Engineer: The target is a DUF4276 family protein from Bacteroidota: MKIGLVGEAPNDTECIQVLLEKKYTEFNFFFMLNRINGSNLENQKVKRILRVEYESEKPDIVIFIRDLDAILPNKSMLSRRKTYFNEFNSVVDKKGIFFLNVYEIEALILANHEIFNLTFNSQLVISENVMSISEPKEYLKNFSRQYDESMNVGIFKDLSFETVHDNCLYFEKFIKDFEKLIVKLKGDN

The starting minibinder has 86 residues: MEKEKYLVVVKSDKDDNKAVIIGEYIERDGEVYLKGITLRIYENGKLVKEVEIYKGEYKLKDLKELLEILDDFAEVWFDIQFGLNS

The predicted pose of the binder on its target:
Amino acid sequence: MKIGLVGEAPNDTECIQVLLEKKYTEFNFFFMLNRINGSNLENQKVKRILRVEYESEKPDIVIFIRDLDAILPNKSMLSRRKTYFNEFNSVVDKKGIFFLNVYEIEALILANHEIFNLTFNSQLVISENVMSISEPKEYLKNFSRQYDESMNVGIFKDLSFETVHDNCLYFEKFIKDFEKLIVKLKGDN
Amino acid sequence: MEKEKYLVVVKSDKDDNKAVIIGEYIERDGEVYLKGITLRIYENGKLVKEVEIYKGEYKLKDLKELLEILDDFAEVWFDIQFGLNS
């Protein structure tokens, strides 16, 4: 299968690519809107560029990656994220699936914090569920001054898919939805 | 002395899918403090997940604001589990 990735920040698509490739080794992942610098993706020019890339590359699925980015769950913020998704999904003939981080992509690092500890020789201990940590990036920075979000791709390469899946509720749900979509598209029943 | 109290908010659909939000709070000097939130997810009437999704001490004006926050949690997590990519 050919999978397009649309992200909000420069490294988000590569982080999700390397994580998903651990399980979906046969899929071809590629980046869409890569030259837009991860700015707000709602304007008409961005939609035209996405349509051209979609028609040229003909992906089977397009994964849209956004952070919910709220201190506490907020249905107004969720509504804005869904509006973004619905508008961009229409550009790709509804072949989209939404990867919504709660609350930031760094929650996936917290879900396998042992890797962070090995990488930075730190003693991070998570006694709470990762879903209860509203600022995962700042949480990681508090445990290592060497850590910066530009290092996330390297950290993601070392994460265990199964550990992140077991410890991160929104990732578990995304994989369930992704698998349903894959089965539907294969039609091999 | 302050005693932990609980409020429960439920978001559900016709297929008996539910997000149950259990808020633990205390009342102190006429104010409300949210201490924790537990999420329970039901799929077709069967409990499939139970997880703590907030722990802390978040100051609120009153129980009305607490109910609004718990309702937001219920709606957001129901949508993540049953609506986002459905």

Where do they meet?

Analyst: The binder's helix lies along target Leu72, Lys75, Leu78 and Lys82, and sets Trp77 against target Val102, Met131 and Leu169. The following loop reaches target Phe98, while binder strands meet target Asn129, Glu172 and Lys176. The complexes are models, so structures and outcomes alike are predictions, not measurements.

Engineer: Call the best design so far the parent. What comes of the first round, binder Lys49 to Asn and Gln81 to Gly?

Analyst: It ranks worse, with no reliable placement. Lys49 had a salt bridge to target Glu172, and Gln81 lay against target Lys173. Losing either side chain could matter.

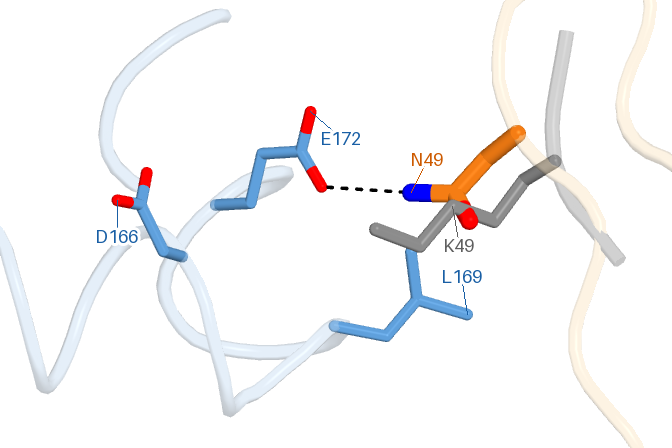
Lys49 to Asn, old side chain gray and new orange, with target Leu169 and Glu172 in blue. The close-ups each come from a single predicted structure, whose polar contacts are dashed; a bond that most other predictions lack is treated as absent in the text.

Engineer: Asp72 to Gln with Asn85 to Phe?

Analyst: That scores far below the parent, and its pose is uncertain. It removes the charge paired with target Lys75 and puts a ring where Asn85 hydrogen-bonded to the backbone of target Phe98.

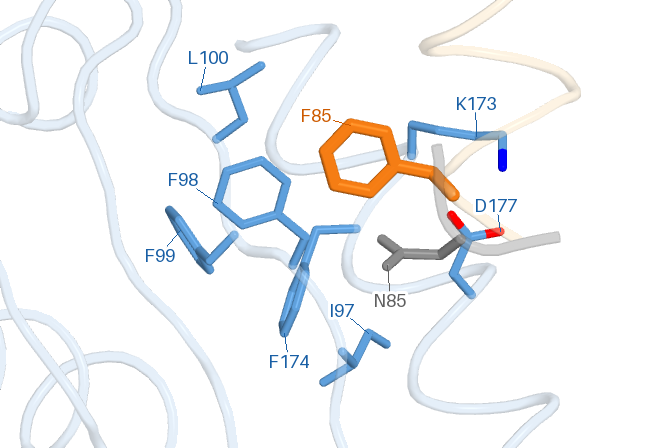
Asn85 to Phe, overlaid on the parent's pose, near target Ile97, Phe98 and Asp177.

Engineer: Gln81 to Glu and Leu84 to Tyr?

Analyst: They are predicted to impair binding severely, and no dependable complex emerges. Leu84 nestled against target Lys82, Phe98 and Leu100, where tyrosine may be too bulky, though the new charge could also contribute.

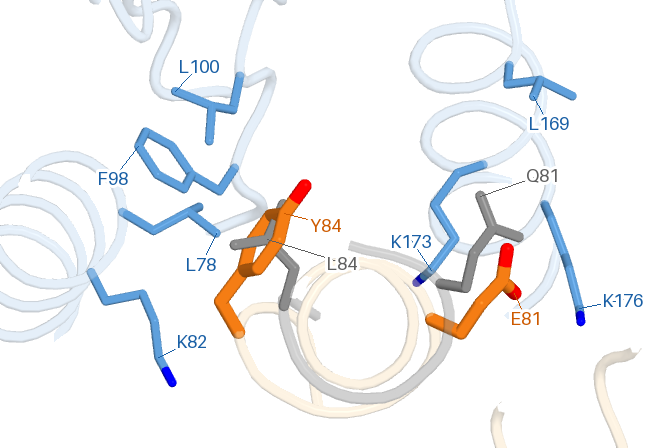
Leu84 to Tyr and Gln81 to Glu near target Phe98, Leu100 and Lys173.

Engineer: How about Lys49 to Ile and Ile53 to His?

Analyst: The pair ranks far worse, without a trustworthy pose. The charge facing target Glu172 goes again, and a polar ring replaces a side chain that grazed target Met131 and Ser132.

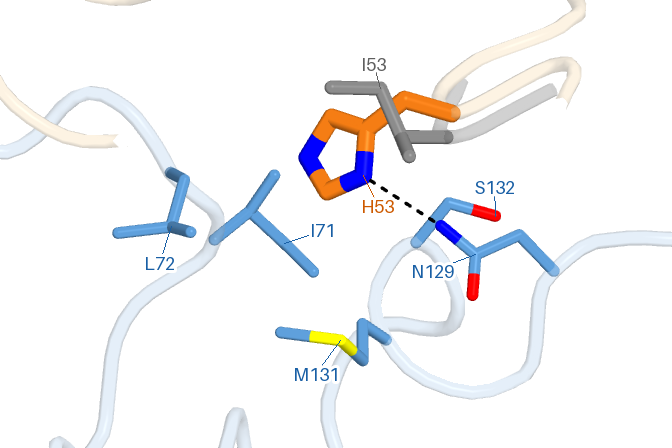
Ile53 to His beside target Met131 and Ser132.

Engineer: Tyr58 to Asp, Asp71 to Glu and Asn85 to Tyr?

Analyst: These score far below the parent. The original residues met target Leu72, Lys75 and Phe98, respectively. The new arrangement is uncertain, and the effects cannot be separated.

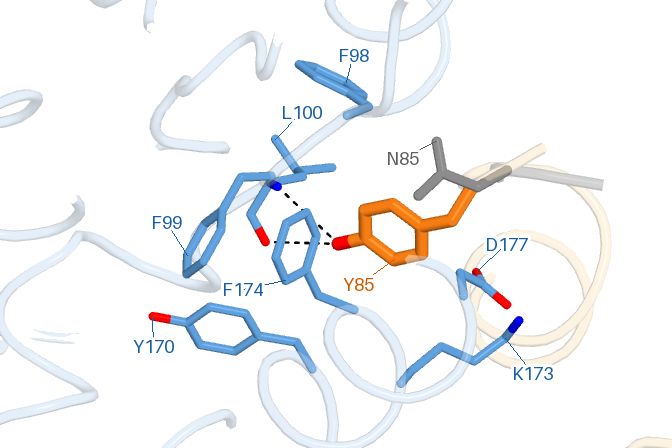
Asn85 to Tyr near target Phe98 and Asp177.

Engineer: Asp72 to Asn with Gln81 to Met?

Analyst: This ranks far better and becomes the parent. Asn72 gives up the salt bridge but stays against target Lys75 and adds Asn74. Met81 keeps the backbone hydrogen bond to target Lys173 and also reaches Leu169, plausibly a good partner for its flexible, nonpolar chain. Binder Ile69 now meets target Leu72. Neither replacement can be credited alone.

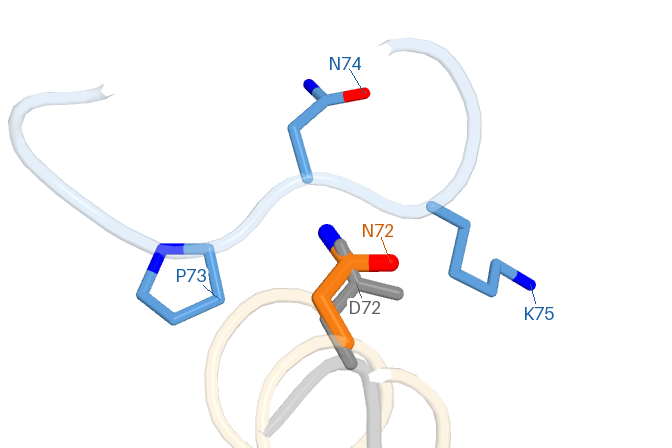
Asp72 to Asn beside target Pro73, Asn74 and Lys75.

Engineer: Ile53 to Lys, Glu75 to Ala and Asn85 to Ser?

Analyst: Predicted binding is greatly impaired, with no convincing placement. Ile53 touched target Met131, Glu75 paired with target Lys75, and Asn85 hydrogen-bonded to target Phe98 and Asp177. Serine may be too short to make those bonds.

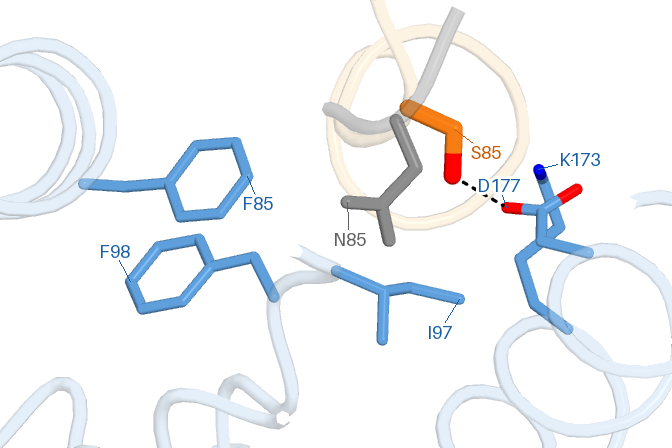
Asn85 to Ser near target Phe98 and Asp177.

Engineer: Ile53 to Val and Asp79 to Ser?

Analyst: They score above the parent and carry forward. Val53 only brushes target Tyr103, Met131 and Ser132. Ser79 stays against target Leu78 and trades a salt bridge with Lys82 for a hydrogen bond, while binder Ile69 loses its contact. None of this clearly explains the gain.

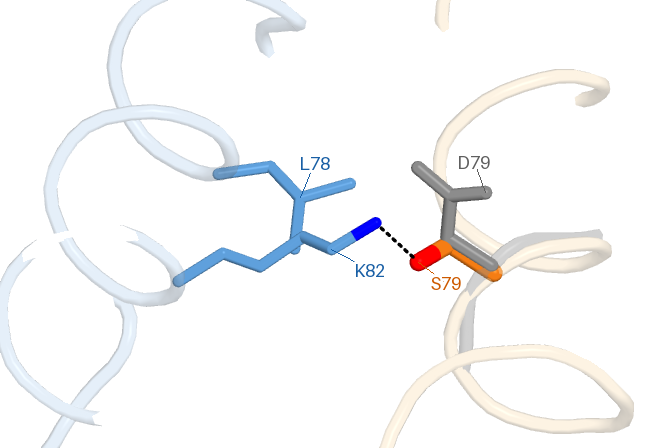
Asp79 to Ser beside target Leu78 and Lys82.

Engineer: What about Arg40 to Lys, Ile80 to Val and Gly83 to Thr?

Analyst: Together they are predicted to improve binding, making a new parent. Ile80 skimmed target Val102 and Lys173, whereas the smaller Val80 rests against Tyr170, perhaps a closer nonpolar fit. Thr83 grazes target Lys82, position 40 still has no lasting contact, and Ile69 regains target Leu72. The credit belongs to the set.

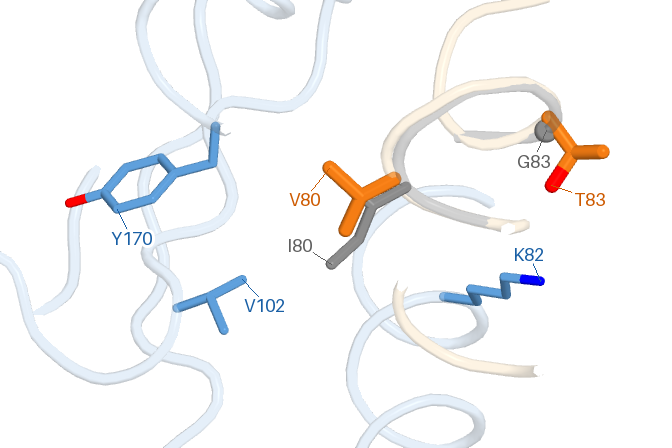
Ile80 to Val and Gly83 to Thr with target Lys82, Val102 and Tyr170.

Engineer: Arg28 to Lys and Val51 to Pro?

Analyst: That round ranks far worse and yields no reliable pose. Arg28 had no regular partner, but Val51 lay against target Asn129. Proline lacks a backbone hydrogen-bond donor and may disrupt that strand.

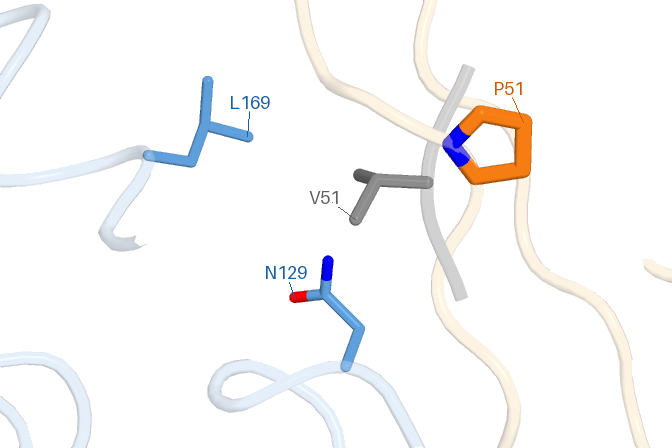
Val51 to Pro, overlaid on the parent's pose, near target Asn129 and Leu169.

Engineer: Glu2 to Pro with Glu24 to Lys?

Analyst: They score about level with the parent, which stays. Neither position engages the target before or after.

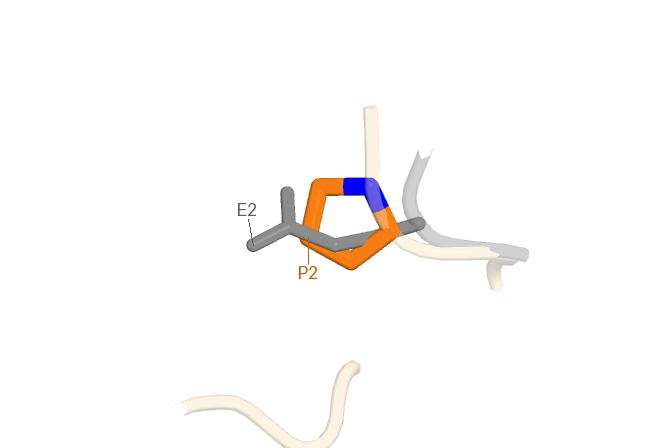
Glu2 to Pro, with no target residue close enough to draw.

Engineer: Glu31 to Tyr and Asn44 to Lys?

Analyst: The ranking is essentially unchanged, so neither is kept. Old and new residues alike lack persistent target contacts.

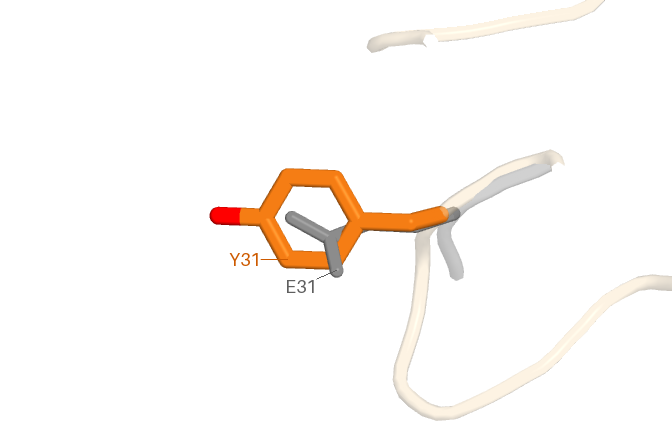
Glu31 to Tyr, with no target residue nearby.

Engineer: Lys46 to Val and Ile69 to Val?

Analyst: Roughly a tie, and the parent stands. Position 46 stays off the interface, and valine at 69 reaches target Leu72 as isoleucine did.

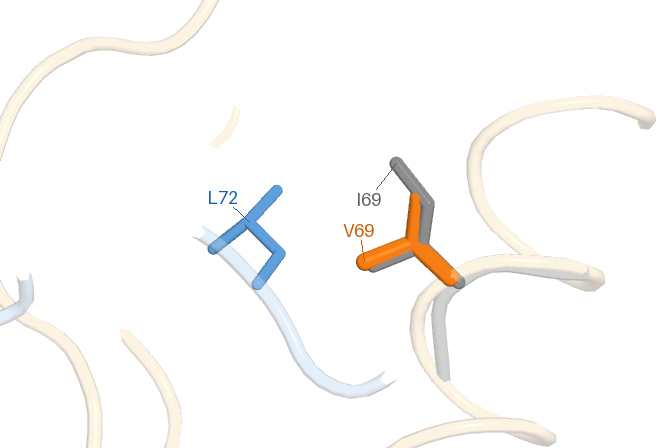
Ile69 to Val beside target Leu72.

Engineer: And Val51 to Ala with Ile69 to Val?

Analyst: It ranks about the same and is not adopted. Ala51 only skims target Asn129 and Leu169, Val69 holds target Leu72, and binder Glu52 nears the like-charged target Glu128. Valine's bulk at 51 seems dispensable, consistent with proline having disturbed the backbone.

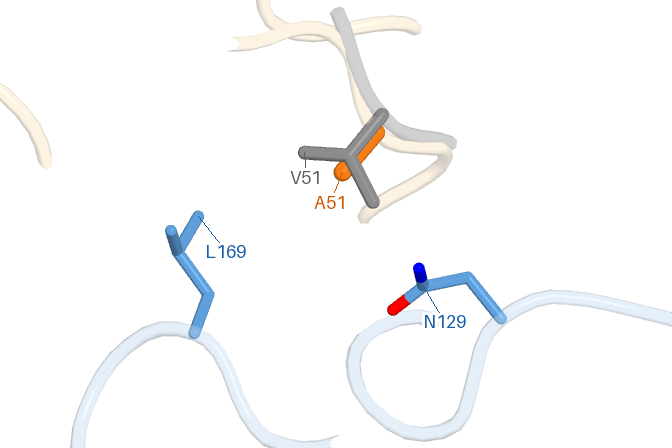
Val51 to Ala near target Asn129 and Leu169.

Engineer: Trp77 to Val and Val80 to Ile?

Analyst: This scores far below the parent. Trp77 spanned target Val102, Met131 and Leu169, but valine merely brushes Met131. Binder Tyr54 and Tyr58 also lose target Leu72. Ile80 touches target Tyr170 and Lys173 and was present in earlier parents, so the missing ring is the likelier cause.

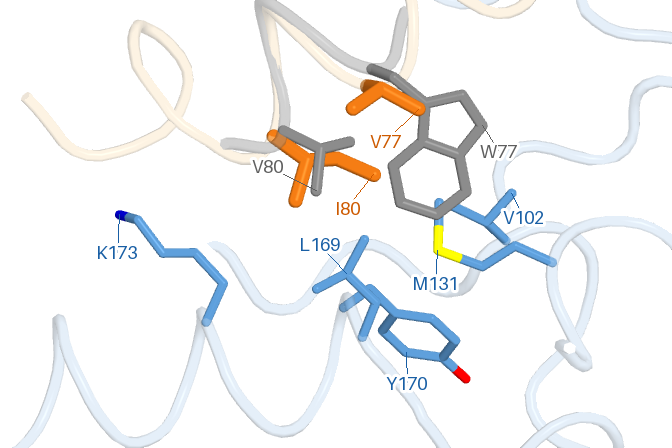
Val80 to Ile and Trp77 to Val with target Val102, Met131, Leu169 and Tyr170.

Engineer: Glu52 to Leu and Val76 to Ala?

Analyst: They are predicted to impair binding sharply. Ala76 keeps target Pro73 and adds Leu72 but loses Leu68 and Leu78, while Leu52 leaves target Ser132 and grazes Asn129. Binder Tyr54, Tyr58 and Ile69 part from target Leu72. New polar bonds to target Ser132 and Lys75 apparently cannot offset the lost nonpolar contact.

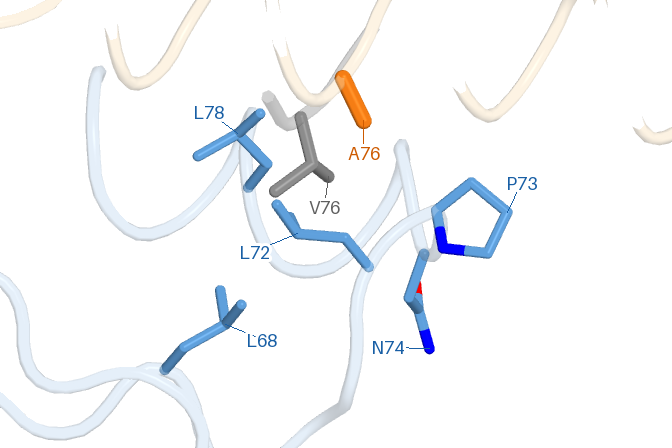
Val76 to Ala among target Leu68, Leu72, Pro73 and Leu78.

Engineer: Leu39 to Val with Lys55 to Leu?

Analyst: The variant ranks worse. Position 39 loses its light touch on target Leu169, and position 55 leaves target Glu128, whose charge probably suited lysine. Binder Tyr54, Tyr58 and Ile69 again lose target Leu72.

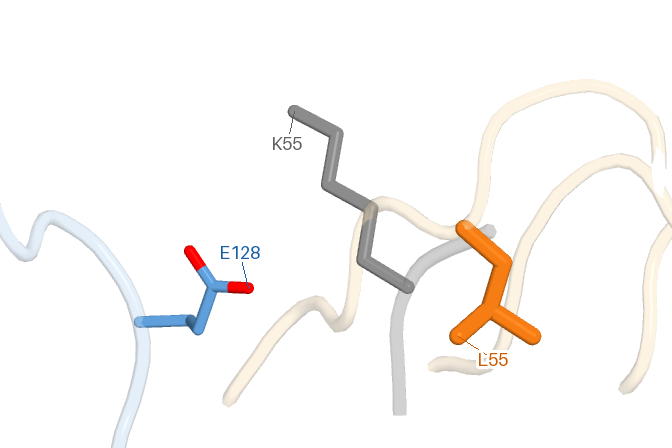
Lys55 to Leu near target Glu128.

Engineer: Trp77 to Lys and Asn85 to Tyr?

Analyst: These score far below the parent, with no credible pose. A charge probably suits tryptophan's nonpolar patch poorly, and tyrosine may not reproduce asparagine's hydrogen bond to target Phe98.

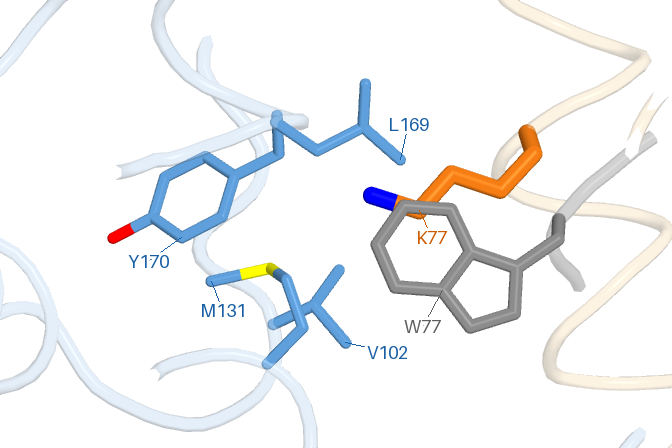
Trp77 to Lys, overlaid on the parent's pose, near target Val102, Met131 and Leu169.

Engineer: Which design is best overall?

Analyst: The one carrying Lys40, Val53, Asn72, Ser79, Val80, Met81 and Thr83. It ranks far better than the start, with a confidently predicted interface: MEKEKYLVVVKSDKDDNKAVIIGEYIERDGEVYLKGITLKIYENGKLVKEVEVYKGEYKLKDLKELLEILDNFAEVWFSVMFTLNS

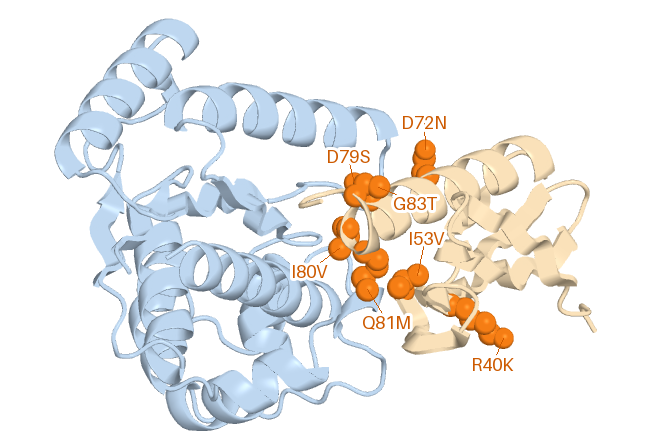
The final complex, target pale blue and binder pale orange, with side chains that differ from the start as orange spheres.

Engineer: So what does this target want from a binder?

Analyst: The predictions favor a nonpolar helix face: a large aromatic at 77 against target Val102, Met131 and Leu169, valine at 76 against target Leu68 and Leu78, valine at 80 by target Tyr170, and methionine at 81 by target Leu169 and Lys173. In the loop, they favor Leu84 and Asn85 beside target Phe98. Neutral polar residues serve at 72 and 79, and lysines at 49 and 55 face target glutamates. Binder Tyr54 and Tyr58 cover target Leu72, a contact lost in several poorer variants.

They disfavor shrinking 76 or 77, proline at 51, and aromatics or serine at 85, while changes confined to positions off the interface make little difference. Every round combines replacements, so each single-position preference remains an inference.